Side-chain changes in a minibinder against arylmalonate decarboxylase

The target is arylmalonate decarboxylase from Bordetella bronchiseptica: MQQASTPTIGMIVPPAAGLVPADGARLYPDLPFIASGLGLGSVTPEGYDAVIESVVDHARRLQKQGAAVVSLMGTSLSFYRGAAFNAALTVAMREATGLPCTTMSTAVLNGLRALGVRRVALATAYIDDVNERLAAFLAEESLVPTGCRSLGITGVEAMARVDTATLVDLCVRAFEAAPDSDGILLSCGGLLTLDAIPEVERRLGVPVVSSSPAGFWDAVRLAGGGAKARPGYGRLFDES

The starting binder has 64 residues: MSEEQIELILFLILAFMEEIMWYYAYKDEDEDNEEEEEKMEKMYEELQELYKELKKELKEMKKK

Computed backbone of the complex, before any changes:
Amino acid sequence: MQQASTPTIGMIVPPAAGLVPADGARLYPDLPFIASGLGLGSVTPEGYDAVIESVVDHARRLQKQGAAVVSLMGTSLSFYRGAAFNAALTVAMREATGLPCTTMSTAVLNGLRALGVRRVALATAYIDDVNERLAAFLAEESLVPTGCRSLGITGVEAMARVDTATLVDLCVRAFEAAPDSDGILLSCGGLLTLDAIPEVERRLGVPVVSSSPAGFWDAVRLAGGGAKARPGYGRLFDES
Amino acid sequence: MSEEQIELILFLILAFMEEIMWYYAYKDEDEDNEEEEEKMEKMYEELQELYKELKKELKEMKKK
């Protein structure tokens, strides 16, 4: 069999610094990841068309750097305005680059569907307005959000104190409030969730999908090289 | 400001808050910069207050 070159995975990430999330190296230590920092806070686009144009500019930068796929890794960015806007982002990136493209919200959907999750308990780091938008997005995509528990984060220092035990507890509380759920979405806007996934799955016996890990899983899947994650990070990676 | 303009600003505030969260989650732990961290925490707090104010204003506009 001929060996293909290792695909470079391009990620558009929220901070201008363009830092690749550590999840990638833990899940796929043999794959090269590159990032482009969206930095919307400093760009301050004057309309949603300008937001899309900014995303497209970053997708083109990643293409020029040799990316084989592009993933928009902003969580709320891709779900906040619903499924039509998420699709518009994806189409715009794909048309501009000719590459397979995805978003973190699409990655979450693909992960939930791959695990057969329809009724999903929500565990989040968002305020209620954003939680409502997430639930609406999932409902548009034919999933059933069963309820939501969120962290009461009031500042950056509080975010820094969120550890694996806190995330596990959050998922457990979300599931116990709706125990007929088929699985859990742990959606935490950049928080480090990878270690929580296998522990929640062990305790509750249902699958957990988390935003950033799903983003890597979906982008690697789209690259088409058949790469597998290191084992032990949860059912999404071990079973699909 | 119109409802549409306020909705866009709310969206951008959330995007910037997520930007800050991602930066702290994935920055190099060896790079300790107390001045930058204090500046970012203040900015996050200011964005939260602005979000609350604009959300309240939007809510009042929709009652009319």

All structures and binding effects described here are computed predictions, not experimental observations.

The first variant applies S2->T + L10->M to the starting binder. Binder S2 sits in a loop with no steady target contact, and L10, in helix 1, only grazes target Y80. The variant is predicted to be about as good a binder as the parent sequence, meaning the best design so far. T2 still has no steady partner and M10 still grazes Y80, so both positions seem peripheral. Neither change is kept.

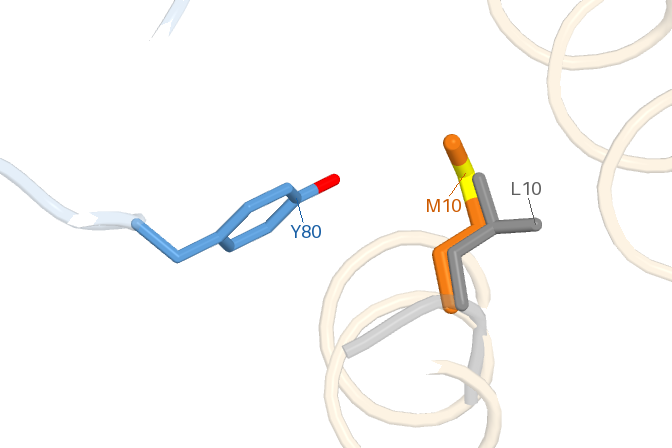
L10->M beside target Y80, with the old side chain gray, the new one orange and target residues blue. Throughout, dashed lines are the polar contacts of just the one model drawn; the text goes by what most predictions agree on, which may be fewer bonds.

Next comes E3->A + A15->I, both in helix 1. Binder E3 has no lasting contact, while A15 rests against target L40. Versus the parent sequence, this variant is predicted to bind better. A3 remains free, but I15 reaches target L77 as well as L40. A larger hydrophobic side chain bridging these leucines is the likely reason, although the changes are not tested separately. Both are carried forward.

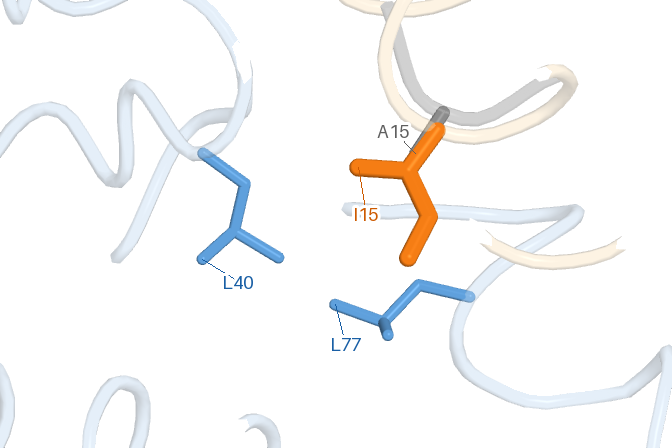
A15->I with target L40 and L77.

W22->Y + E41->D + Y51->H spans both helices. Binder W22 nestles among target V13, P14, P15, P21, M73, M104, G189 and G190. In helix 2, E41 lies near the like-charged target E157, and Y51 touches target I127 and hydrogen-bonds to Y80 and D129. The variant is expected to associate about as readily as the parent sequence. Y22 loses M73, M104 and G189, H51 keeps the bond to D129 but not Y80, and D41 gains hydrogen bonds to the backbone of target V156 and E157. Gains and losses may cancel, and the parent sequence stands.

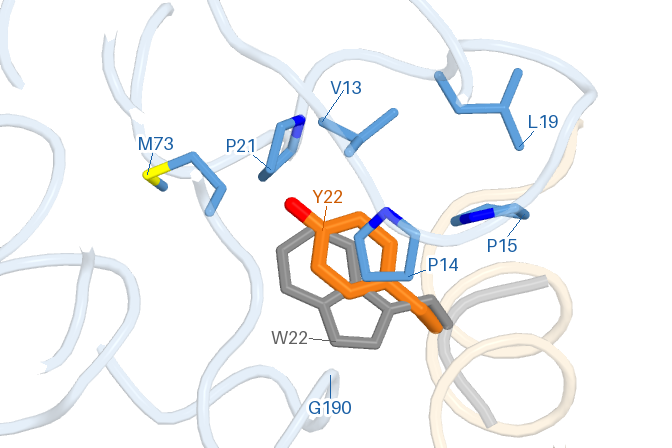
W22->Y with target V13, P14, P15, L19, P21, M73 and G190.

In L8->F + L14->V, both in helix 1, the outgoing L8 contacts target G47 and Y48, with a backbone hydrogen bond to the latter, and L14 contacts target Y80 and V130. The prediction is a slight improvement in binding. F8 loses that bond but spreads across target P45, E46, G47, Y48 and V51, while V14 keeps the same partners. The ring's broader coverage plausibly explains the gain, though only the pair is tested. Both changes enter the parent sequence.

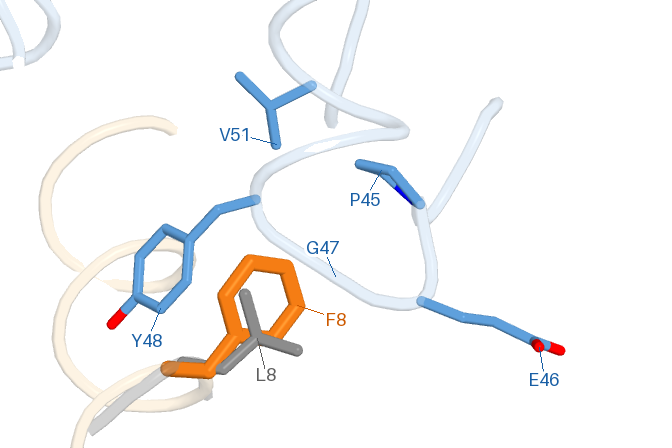
L8->F with target P45, E46, G47, Y48 and V51.

F16->E + E19->S alters the middle of helix 1. Binder F16 lies against target L40 and G41, while E19 touches target P14 and G39 and hydrogen-bonds to the G41 backbone. Predicted affinity shows no real departure from the parent sequence. S19 retains only P14, and E16 now bonds to the G41 backbone. That bond may compensate, or these contacts may simply matter little. Neither change is adopted.

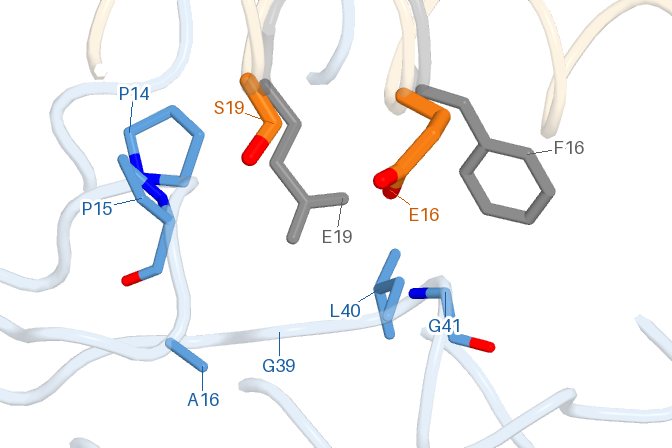
F16->E + E19->S with target P14, P15, G39, L40 and G41.

L12->Y + I15->F places larger rings on helix 1, where L12 touches target P45 and I15 touches target L40 and L77. The binder carrying them roughly matches the parent sequence in modelled binding. Y12 keeps P45, adds target T44 and hydrogen-bonds to the backbone of L40 and G41, while F15 adds target P14 and L38. There appears to be room for both rings, but the contacts do not explain why they bring no benefit. The parent sequence is unchanged.

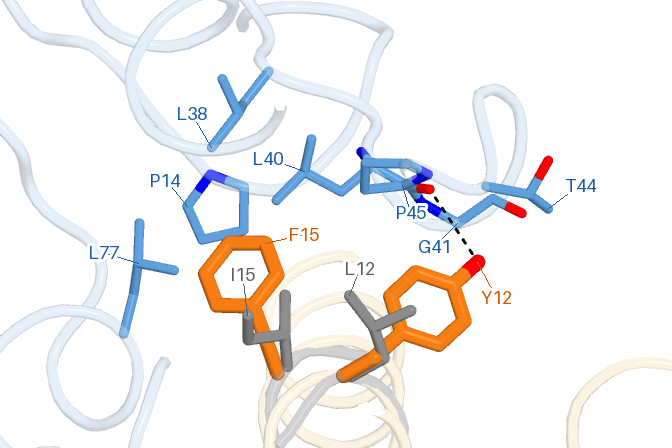
L12->Y + I15->F with target P14, L38, L40, G41, T44, P45 and L77.

The next variant is F11->M + E19->L. Binder F11, in helix 1, sits among target Y48, V51, L77, Y80, R81 and F85, and E19 meets target P14, G39 and the G41 backbone. It is predicted to be a worse binder than the parent sequence. M11 loses V51 and F85, while L19 touches target P14, G39 and L40 but cannot form the side-chain hydrogen bond. Since the variant with S19 holds level, the likelier cause is a flexible methionine filling this aromatic-rich pocket less well than a ring, though L19 may contribute. Both changes are dropped.

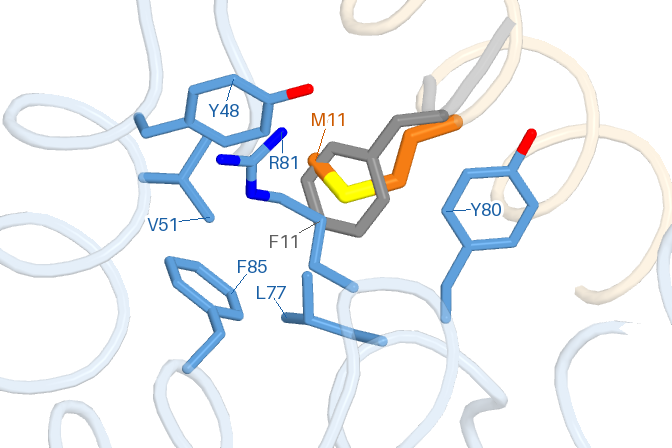
F11->M with target Y48, V51, L77, Y80, R81 and F85.

M21->Y + E41->W + E45->H involves both helices. Binder M21 contacts target A125 and M159, E41 contacts target V156 near E157, and E45 brushes target T154. Versus the parent sequence, the variant is computed to bind about equally well. Y21 adds target I153 and L191, W41 covers V156 and M159 without the like-charge pairing, and H45 has no steady contact. Meanwhile, binder W22 loses target G189 and binder Y24 loses V156, which may offset the gains. None of the changes is kept.

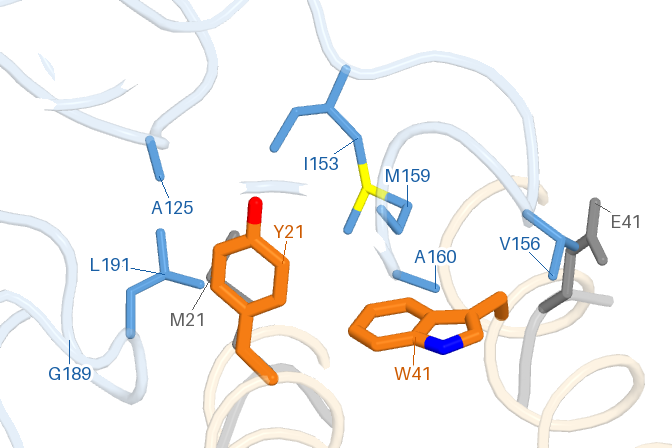
M21->Y + E41->W with target A125, I153, V156, M159 and L191.

In M21->E + Y24->F + E37->L, the outgoing M21 touches target A125 and M159, Y24 touches target V156 and M159, and E37, in helix 2, skims V156. The variant is predicted to associate slightly more readily than the parent sequence. E21 lies against V156 and M159, F24 against V156 and target E157, and L37 makes no steady contact. Helix 1 may fit better around V156, but the contacts single out no cause. All three changes are carried forward.

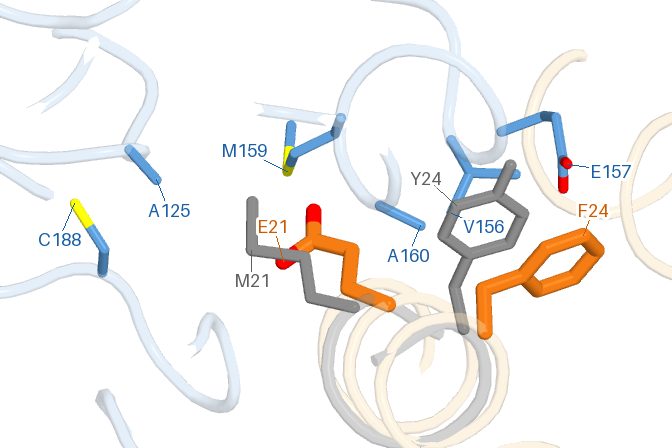
M21->E + Y24->F with target A125, V156, E157, M159, A160 and C188.

E19->A + E41->D + Y44->H follows. Binder E19 now touches target P14, P15, G39 and L40 and hydrogen-bonds to the backbone of L40 and G41, while E41 and Y44 in helix 2 rest on target V156. The predicted effect on binding is a wash. A19 keeps only P14, H44 stays on V156, and D41 adds a hydrogen bond to the V156 backbone. The bonds from E19 look dispensable, although D41 could be masking a loss. The parent sequence stands.

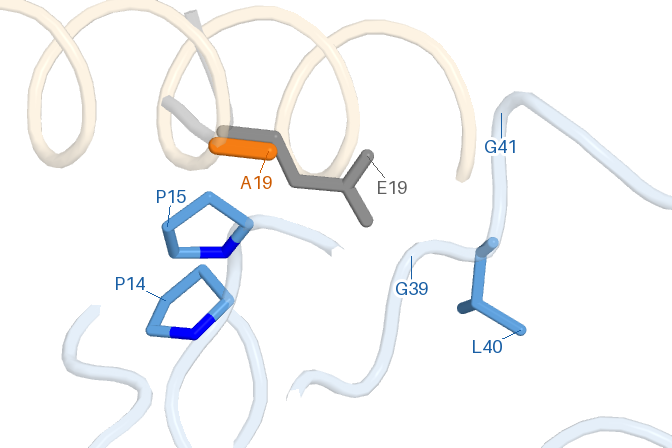
E19->A with target P14, P15, G39, L40 and G41.

V14->I + E19->A removes the same glutamate and enlarges binder V14, which contacts target Y80 and V130. Computed affinity stays near that of the parent sequence. I14 finds no new partner, and A19 again touches only target P14. Leucine, valine and isoleucine all reach the same residues from position 14, suggesting that any of these aliphatic side chains can serve. Neither change is retained.

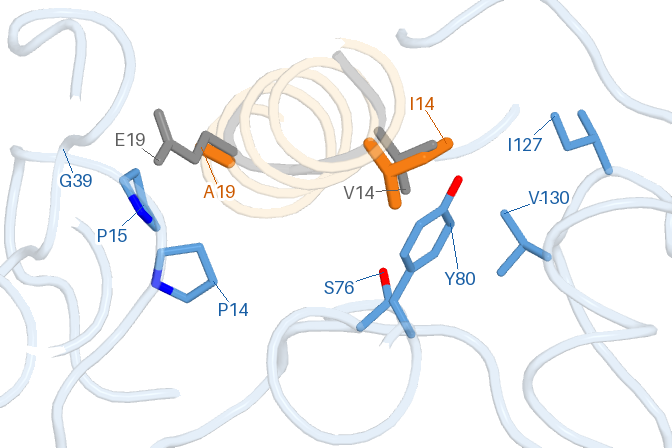
V14->I + E19->A with target P14, P15, G39, Y80 and V130.

In L10->I + Y44->V, binder L10 starts at the edge of target Y80, and Y44 lies against target V156. The binder carrying this pair slightly underperforms the parent sequence in predicted binding. I10 only grazes target Y80 and D129, and V44 loses V156, just brushing G155. Elsewhere, binder V14 loses target V130, and binder E18 loses hydrogen bonds to target T75 and the S76 backbone. Valine may be too short at position 44, but these indirect losses could also be responsible. The pair is set aside.

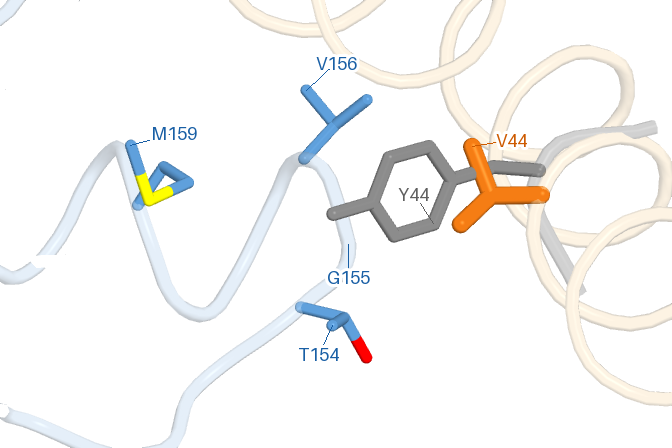
Y44->V with target T154, G155, V156 and M159.

E18->M + Y44->F changes one residue on each helix. Binder E18 hydrogen-bonds to the side chains of target T75 and S76 and to the S76 backbone, and Y44 contacts target V156. The variant is predicted to be a worse binder than the parent sequence. M18 touches target P14 and G74 but makes none of those bonds, whereas F44 keeps V156 and adds G155. The probable cause is the loss of a carboxylate suited to the target's hydroxyl and backbone groups, though that change is not isolated. Neither is kept.

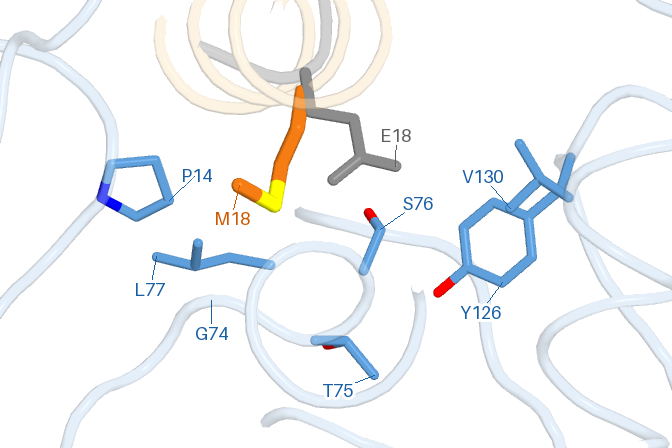
E18->M with target P14, G74, T75 and S76.

In E19->A + K27->H, the outgoing E19 spans target P14, P15 and G39 through G41, and K27, in the loop after helix 1, lightly touches target E157. Versus the parent sequence, the variant is expected to bind about equally well. A19 contacts P14 and P15, and H27 only skims target L19. This again suggests that the glutamate's hydrogen bonds contribute little. The parent sequence is retained.

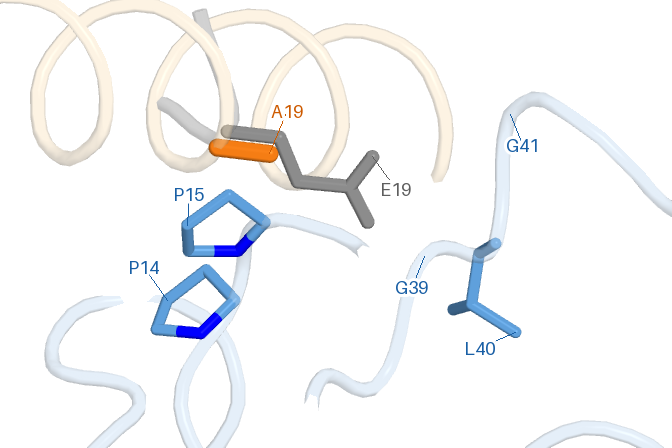
E19->A beside target P14, P15, G39, L40 and G41.

The best design overall carries E3->A + L8->F + L14->V + A15->I + M21->E + Y24->F + E37->L. It is predicted to bind far better than the starting binder, and its interface is modelled with confidence.

Its sequence is: MSAEQIEFILFLIVIFMEEIEWYFAYKDEDEDNEEELEKMEKMYEELQELYKELKKELKEMKKK

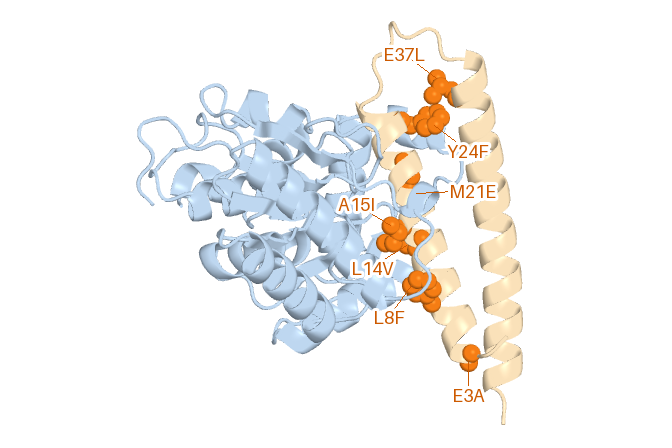
The whole final complex, with the target pale blue, the binder pale orange and side chains that differ from the start as orange spheres.

The predictions favor a binder whose first helix presents a hydrophobic face around a polar anchor. Aromatic F8 covers target P45 through Y48, aromatic F11 sits among target Y48, V51, L77 and Y80, and I15 bridges target L40 and L77, which alanine does not. A medium aliphatic residue suits position 14. The anchor is E18, hydrogen-bonded to target T75 and S76. Further along, W22 reaches target M73 and M104, although a variant with tyrosine there holds level, and E21 and F24 meet target V156. Helix 2 adds a ring at position 44 against V156, while its Y51 and K55 offer target D129 a hydrogen bond and a salt bridge.

The predictions disfavor the variants that replace binder F11 or E18 with methionine and, more mildly, the one that shortens Y44 to valine, though each also carries another change. Binder position 19 tolerates alanine or serine, and extra aromatic bulk at positions 12, 15, 21 and 41 brings no predicted gain in the combinations tried. Preserving the fit at F11 and the hydrogen bonds at E18 appears to matter more than enlarging the contact surface.